Mutants of an antibody Fv against bacterial arsenate reductase

Target, bacterial arsenate reductase: MAIEFWHNPRCSKSRQALALLQDAGAAVTVVEYLKTPPTQKRLKEVIALLGVEPREAMRTKDKLYRDLELDEVSHQALIKEMAENPILIERPIAISGEKAVIGRPPETVLALL

Starting Fv, numbered sequentially along each chain: VH: QVQLVQSGAEVKKPGASVKVSCKAFGYIDTSKALHWVRQAPGQGLEWVGWIIFDDGSTNYAQKFQGRVTMTRDTSISTAYMELSRLRSDDTAVYYCARSLEGVPGLAIWGQGTMVTVSS VL: DIQMTQSPSSVSASVGDRVTIACRASESISNRLNWYQQRPGKAPQLLIYAADKLHSGVPSRFSGSGSGTDFTLTINSLQPEDFATYYCQQRWNNPRTFGGGTKLEIK

In silico complex, binder last:
């Protein structure tokens, strides 16, 4: 059971969630999504696994989100913007098989075990 | 030029529903919201919510949750706002409005639809 | 929800006067504030967006300023067509919220 983990090493909650999975002995594949951005297709898949609307997977308090006025645009436009501007993606995201969670709070990732 | 044309005035009794239409003429960016704003006689502007043509997604002010339904028909470029369980304090002019490309504000407004709720 | 407080609620002025209208947000909204003009019996019209940007076709006697929580609309050298009600609106969060309005009347 390998967990795909979308990681931002500069984010404390991302580091905490990763440590929780590693301390639990989980096999983790770390994806630094800011360096290797997900495609629109992958984002659609992961958002579906999260069971949320695209906006719920975004950093809506980020300056770029507000500068692009994303609070009144379509779901497809949000997915396009996340792929083009991966800083907009909420982190961390943990994915195991057909399940995904946003690690906020970090302990949420333990549900995948 | 972009123009929004709304349906005509309505008179309703308390407890009824009303459905106001807003037809868009000219090019519009269907990925951005069309807003509904109301104004009771002699009062200020009150935001009701928005709908997006592309995917039908909506956002409603909490005050209207459970009573308002916004829909659209993309084939005729028309948005609708339905308000149910009407009461006298729903008497207002109802406007649809939207932004233009590059202008973050409600640059285009419909002419307004007067809805009167009286017994 | 973000409350928008306008002052004054009304003002009487003469053609040629300079008028200022204030708008205060209950929390910082950066520059995400718009101003609308509404003439009697008409739909509102956008005057200013992003706190200080004039919308196309708006006369240069209108200006906006402010950032954060405190914003001002200024009308220099009032004209007869400027006697209307003015609303601010924040565009920072949903729900969108308007100020209570400022009615500008001819003296």
């Amino acid at each position: 059971m390998a967990i795909e983990f979308w990681h931002n090493p500069r984010c404390s909650k991302s580091r905490q969630a990763l440590a929780l999975l590693q301390d639990a002995g989980a096999a983790v594949t770390v994806v630094e999504y800011l360096k290797t951005p997900p495609t629109q297709k992958r984002l659609k898949e992961v958002i579906a696994l999260l069971g949320v609307e695209p906006r719920e997977a975004m950093r809506t308090k980020d300056k770029l989100y507000r500068d692009l006025e994303l609070d009144e645009v379509s779901h497809q436009a949000l997915i396009k913007e996340m792929a083009e501007n991966p800083i907009l993606i909420e982190r961390p995201i943990a994915i195991s098989g057909e399940k995904a969670v946003i690690g906020r709070p970090p302990e949420t990732v333990l549900a995948l075990l | 030029q972009v123009q929004l044309v709304q349906s005509g005035a309505e008179v309703k009794k308390p407890g009824a529903s009303v459905k106001v239409s807003c037809k868009a003429f000219g090019y519009i960016d269907t990925s951005k919201a069309l807003h509904w704003v109301r104004q009771a006689p002699g009062q200020g502007l009150e935001w009701v919510g928005w709908i997006i043509f592309d995917d039908g997604s909506t956002n409603y002010a909490q005050k209207f949750q459970g009573r308002v339904t916004m829909t659209r028909d993309t084939s005729i470029s028309t948005a609708y706002m339905e308000l149910s369980r009407l009461r006298s304090d729903d008497t207002a002019v109802y406007y649809c409005a939207r932004s233009l490309e590059g202008v973050p504000g409600l640059a285009i407004w419909g002419q307004g639809t007067m809805v009167t709720v009286s017994s | 929800d973000i409350q928008m407080t306008q002052s004054p609620s009304s003002v009487s002025a003469s053609v040629g006067d300079r008028v200022t209208i204030a708008c205060r947000a209950s929390e910082s909204i950066s520059n995400r504030l718009n101003w609308y003009q509404q003439r009697p019996g008409k739909a509102p019209q956008l005057l200013i967006y992003a706190a200080d940007k004039l919308h196309s076709g708006v006369p240069s006697r209108f200006s906006g300023s402010g950032s954060g929580t405190d914003f001002t609309l200024t009308i220099n050298s009032l004209q007869p067509e400027d006697f209307a009600t003015y609303y601010c609106q924040q565009r920072w969060n949903n729900p969108r919220t308007f100020g209570g309005g400022t009615k500008l009347e001819i003296k």

Every structure and outcome here was predicted by computation, and none was measured.

1. The mutant carrying VH K32L and VH L106I underperformed the starting design in silico. VH Lys32 had only grazed target Glu72 and Val73, and VH Leu106 had made no stable contact. The mutant could not be placed reliably on the target, a loss these sparse contacts did not explain. The starting design remained the running best.

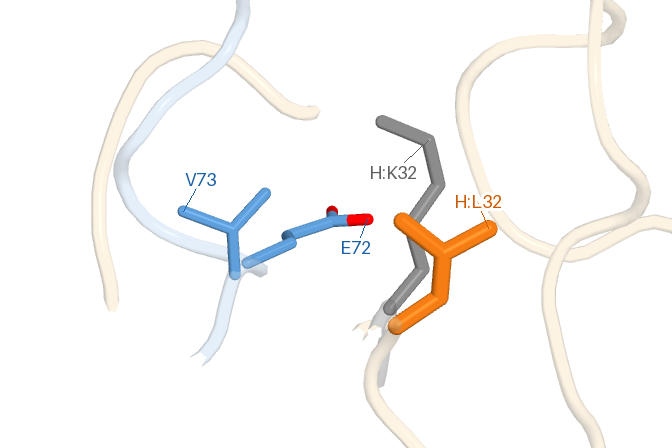
VH K32L near target Glu72 and Val73, with the old side chain gray, the new one orange and the target residues blue. Each close-up shows one of several predicted models, with close polar atoms joined by dashes; the text goes by what most predictions agree on, which may be fewer bonds.

2. VH A33N also underperformed the running best. In CDR-H1, Ala33 had rested against target Glu72 and shared a backbone hydrogen bond with it. No dependable complex emerged with asparagine, whose larger side chain may have prevented that close approach.

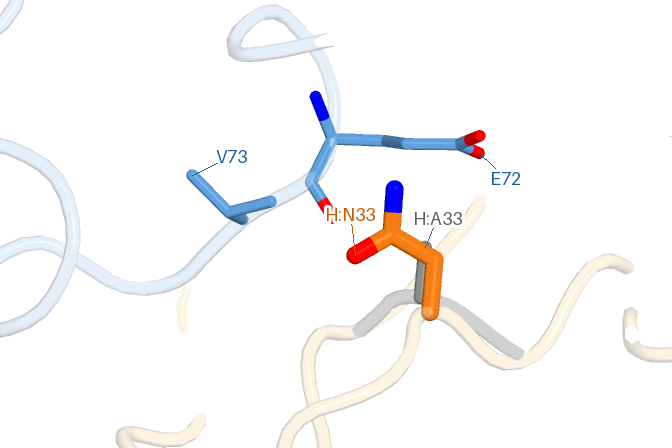
VH A33N overlaid on the earlier pose, beside target Glu72 and Val73.

3. With VL R96N, performance in silico was about unchanged, and the mutation was not kept. Arg96 in CDR-L3 had formed salt bridges with target Asp71 and Glu72, whereas asparagine scarcely reached Glu72. A new salt bridge between VL Arg32 and target Glu69 may have compensated.

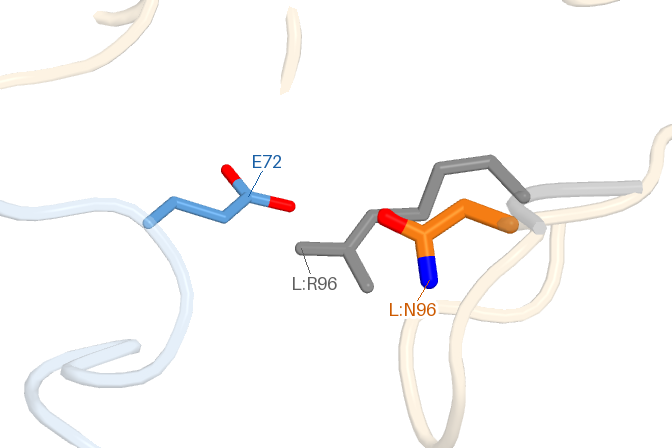
VL R96N near target Glu72, with the old binder overlaid on the new pose.

4. Combining VH A33N with VL R91N gave a mutant that underperformed. VL Arg91 had paired with target Glu69 and Glu72, salt bridges that neutral asparagine could not supply. The binding mode became uncertain, but A33N alone had already had that effect, so the cost of R91N was unresolved.

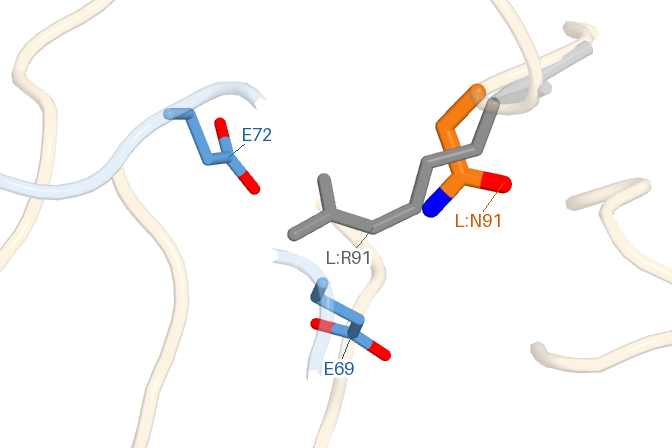
VL R91N overlaid on the earlier pose, beside target Glu69 and Glu72.

5. The CDR-H2 pair VH D54V and D55N underperformed in silico. VH Asp54 had only brushed target Ser74, while VH Asp55 had lain against it and hydrogen-bonded to the backbone of target His75. The mutant had no reliable pose. A weaker hydrogen-bond acceptor at 55 or a nonpolar group at 54 could have been responsible.

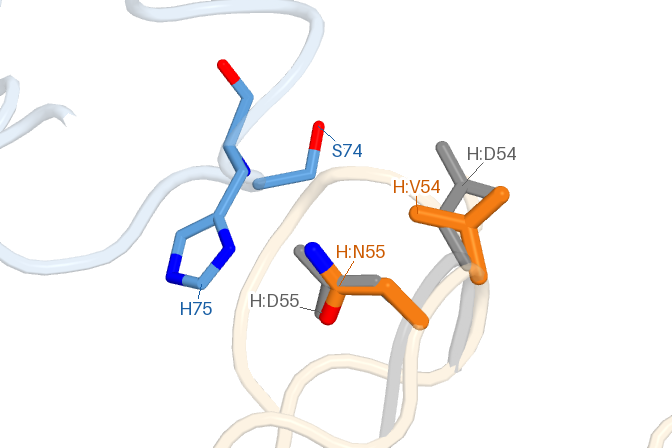
VH D54V and D55N overlaid on the earlier pose, with target Ser74 and His75.

6. VH H35N together with VH D55H likewise underperformed. VH His35 had hydrogen-bonded to target Glu72, which the shorter asparagine might not have reached, and histidine at 55 may have been a poor partner for the target His75 backbone. Without a trustworthy model of the complex, neither explanation could be checked.

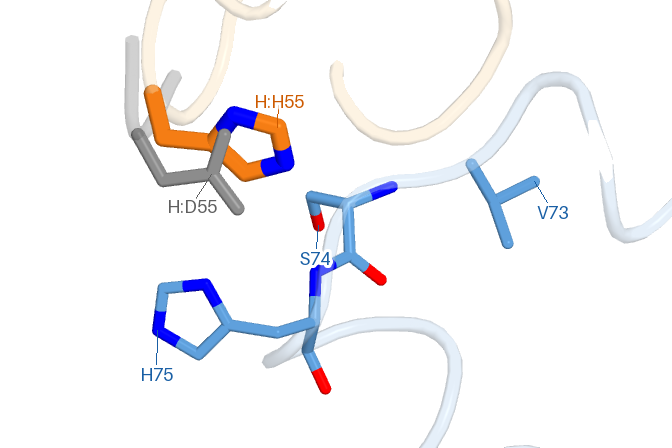
VH D55H beside target Val73, Ser74 and His75.

7. A mutant bearing VH S31T and VH A33R underperformed the running best. VH Ser31 and Ala33 had bonded backbone to backbone with target Ser74 and Glu72, respectively, and the mutant found no convincing placement. Although arginine complemented the acidic target loop in charge, its bulk may have pushed the backbones apart. A contribution from threonine could not be excluded.

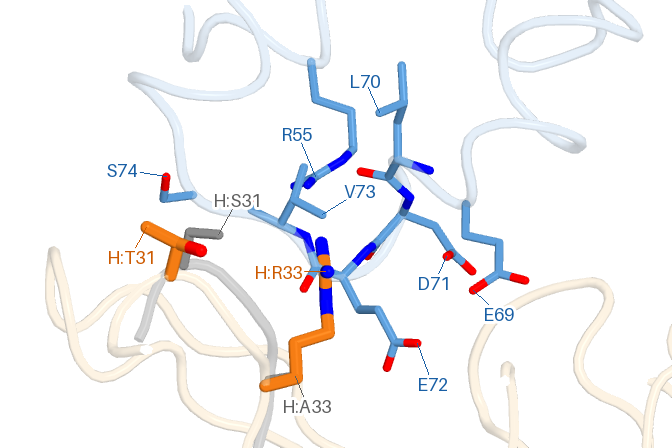
VH S31T and A33R overlaid on the earlier pose, with target Arg55 and Glu69 through Ser74.

8. When VH W50S was paired with VL N93L, the Fv underperformed in silico. VH Trp50 had pressed against target Glu72, and VL Asn93 had hydrogen-bonded to target Arg66. Serine removed a broad aromatic surface and leucine a polar amide, and either loss might have explained why the modelled complex became unreliable.

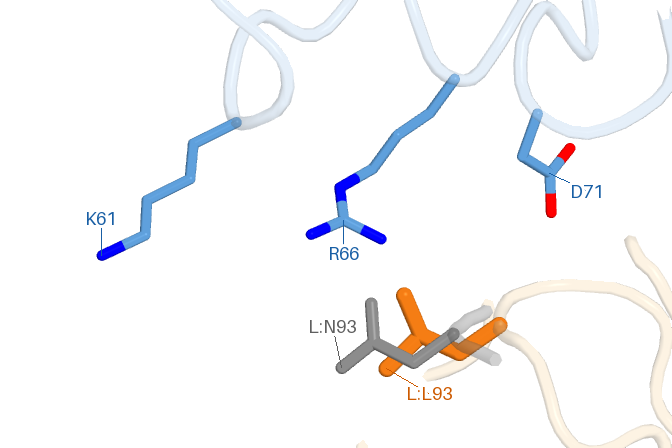
VL N93L with target Lys61, Arg66 and Asp71.

9. VH P104V roughly matched the running best and was not adopted. Proline and valine both packed against target Glu69 from CDR-H3, which suggested that this contact did not require the proline ring.

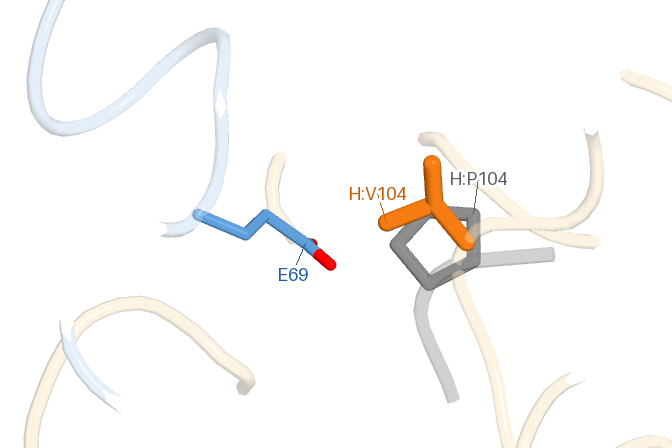
VH P104V beside target Glu69.

10. The VL R91K and W92Y mutant also came out about level and was set aside. VL Lys91 kept the salt bridge to target Glu69 but not that to Glu72. VL Tyr92 still lay against target Arg66, without the backbone hydrogen bond seen with tryptophan. Preserving a positive charge and an aromatic ring was apparently enough.

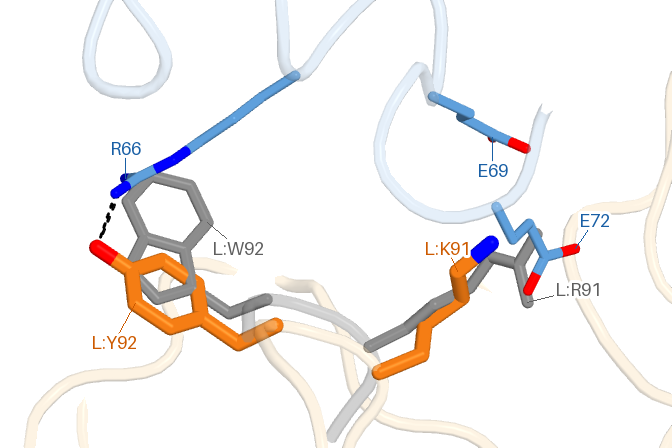
VL R91K and W92Y with target Arg66, Glu69 and Glu72.

11. VH I52L with VL R91D underperformed in silico. VH Ile52 had packed along target Glu72, Val73 and Ser74, a fit that leucine's different branching might have disturbed. Aspartate at VL 91 reversed the charge facing target Glu69 and Glu72. No credible pose resulted, and this mutant could not separate the two effects.

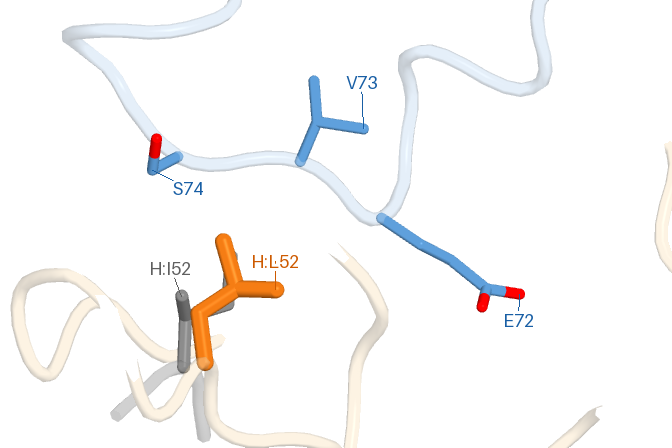
VH I52L beside target Glu72, Val73 and Ser74.

12. The single mutant VH A33K underperformed. The close fit of alanine against target Glu72 gave way to an ill-defined complex. Since neutral asparagine and positive lysine had each fared worse alone, as had arginine in a pair, size seemed a likelier constraint than charge.

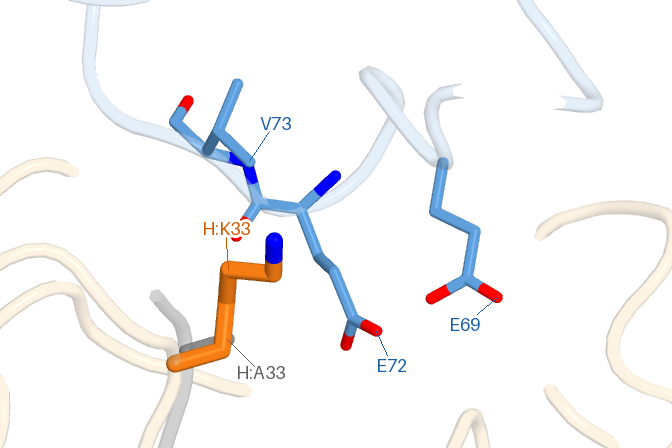
VH A33K overlaid on the earlier pose, with target Glu69, Glu72 and Val73.

13. On its own, VL R91D underperformed the running best. It put a carboxylate where arginine had bridged target Glu69 and Glu72, and the Fv could no longer be positioned with confidence. Lost attraction and added repulsion were plausible causes, consistent with the earlier tolerance of lysine.

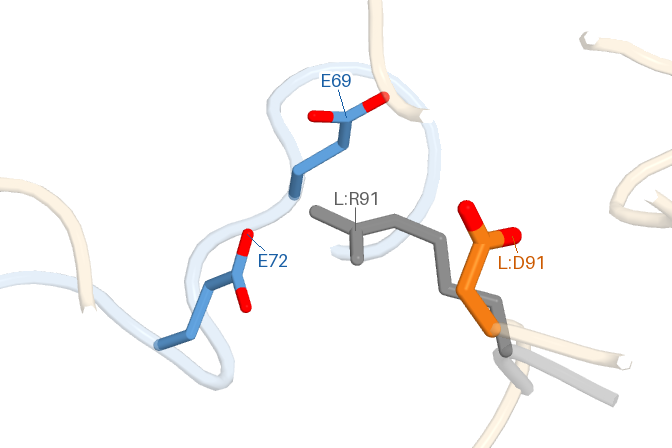
VL R91D facing target Glu69 and Glu72.

14. VH D54E with VH P104S outperformed the starting design in silico and became the running best. Longer than aspartate by a methylene, VH Glu54 turned a glancing contact with target Ser74 into packing and a hydrogen bond. VH Ser104 only skimmed target Glu69, where proline had packed, and VL Arg91 exchanged its salt bridge to target Glu69 for one to Asp71. The added reach at 54 was a plausible benefit, but neither mutation was tested alone.

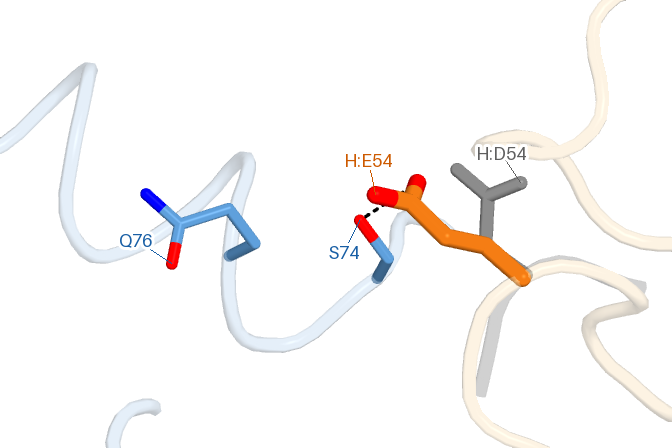
VH D54E beside target Ser74 and Gln76.

15. Adding VL N94M produced a mutant that outperformed the running best and replaced it. VL Asn94 had hydrogen-bonded to the backbone of target Asp71, whereas methionine packed against that residue. VL Arg91 also regained its salt bridge to target Glu69. That pairing and the flexible nonpolar side chain may together have outweighed the lost hydrogen bond.

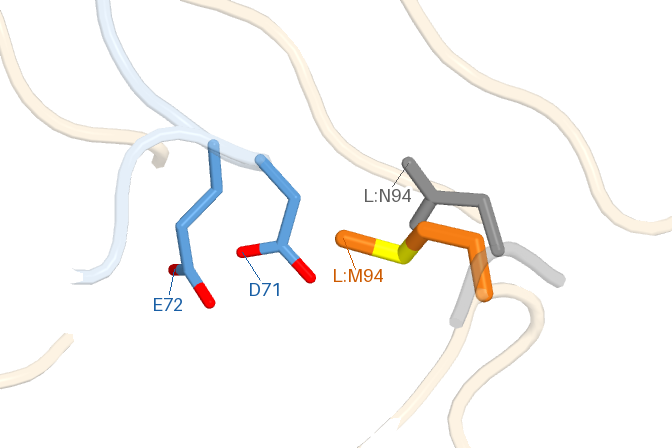
VL N94M with target Asp71 and Glu72.

16. VL S30D made little difference in silico and was not carried forward. Neither serine nor aspartate at this CDR-L1 position engaged the target consistently.

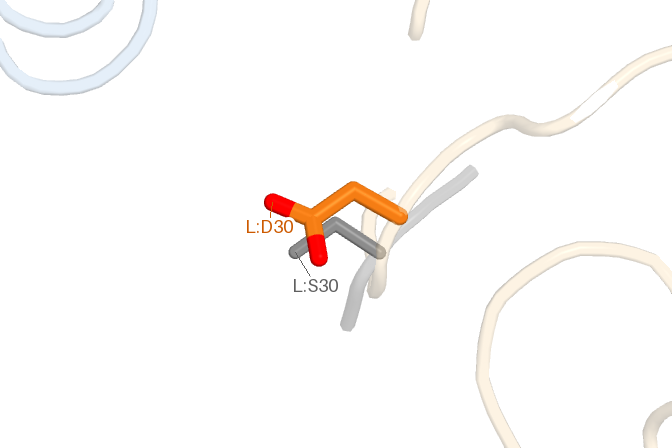
VL S30D, with no target residue near enough to be drawn.

17. The VH S99D mutant outperformed the running best and took its place. Ser99 in CDR-H3 had made no lasting target contact, while aspartate sat near the like charges of target Glu69 and Glu72, normally an unfavorable arrangement. Its own contacts therefore did not explain the result. VH Ser104 gained a hydrogen bond to target Glu69, so an indirect effect on the CDR-H3 loop was possible.

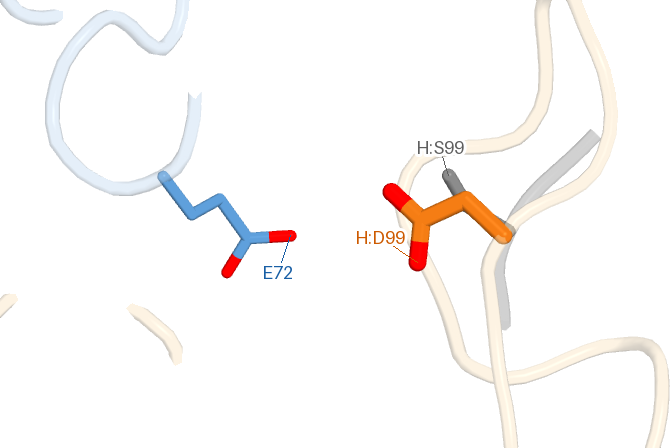
VH S99D near target Glu72.

18. VL W92E underperformed in silico and was discarded. Glutamate formed a salt bridge with target Arg66, but the packing and backbone hydrogen bond of VL Trp92 were lost, as was the hydrogen bond from VL Asn93 to the same arginine. Given the earlier tolerance of tyrosine, an aromatic face appeared to suit this position better than an opposite charge.

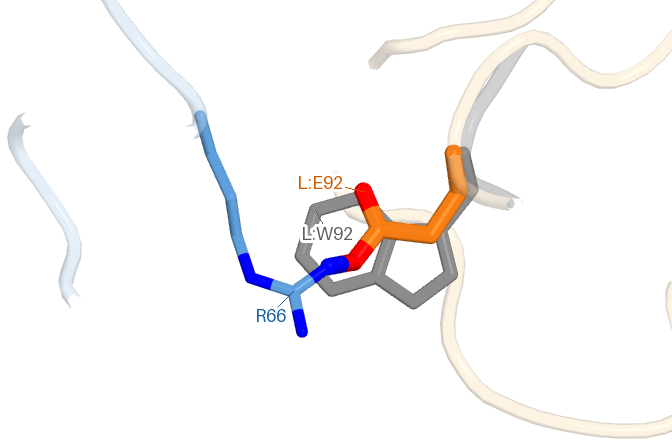
VL W92E beside target Arg66.

The best design was mutant 17, which carried VH D54E, S99D and P104S with VL N94M. It far outperformed the starting design in silico, and its interface was predicted with confidence.

Final Fv: VH: QVQLVQSGAEVKKPGASVKVSCKAFGYIDTSKALHWVRQAPGQGLEWVGWIIFEDGSTNYAQKFQGRVTMTRDTSISTAYMELSRLRSDDTAVYYCARDLEGVSGLAIWGQGTMVTVSS VL: DIQMTQSPSSVSASVGDRVTIACRASESISNRLNWYQQRPGKAPQLLIYAADKLHSGVPSRFSGSGSGTDFTLTINSLQPEDFATYYCQQRWNMPRTFGGGTKLEIK

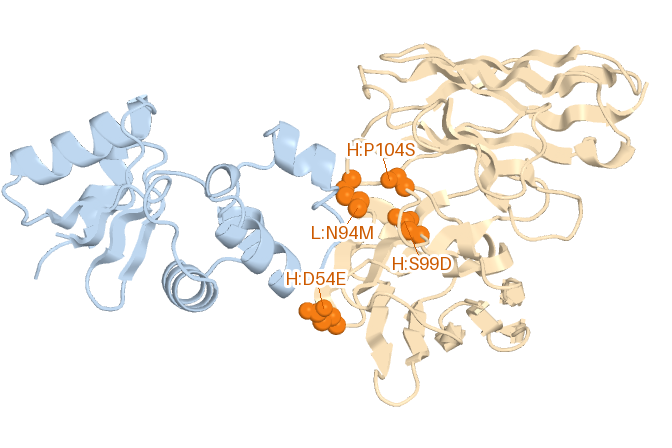
The final complex, with the target pale blue, the Fv pale orange and the side chains that differ from the start as orange spheres.

Overall, the predictions favored a binder that met the target's acidic loop, Glu69, Asp71 and Glu72, with positive charge and a close fit. VL 91 was best kept basic, whereas VL Arg96 proved replaceable by asparagine. Target Glu72 was surrounded by small VH Ala33, hydrogen-bonding VH His35 and aromatic VH Trp50, although the last two were changed only in double mutants. Methionine was preferred to asparagine at VL 94, against target Asp71. VH Asp99 was favored despite its charge, in a design where polar VH Ser104 bonded to target Glu69.

On the flanks, the favored design covered target Val73 to His75 with the backbone of VH Ser31, nonpolar VH Ile52 and the hydrogen-bond acceptors VH Glu54 and Asp55. It met target Arg66 with an aromatic ring at VL 92 and an amide at VL 93, and target Asp67 with VL Arg32. The predictions argued against enlarging VH 33, placing an acid at VL 91, or trading the aromatic ring at VL 92 for a salt bridge.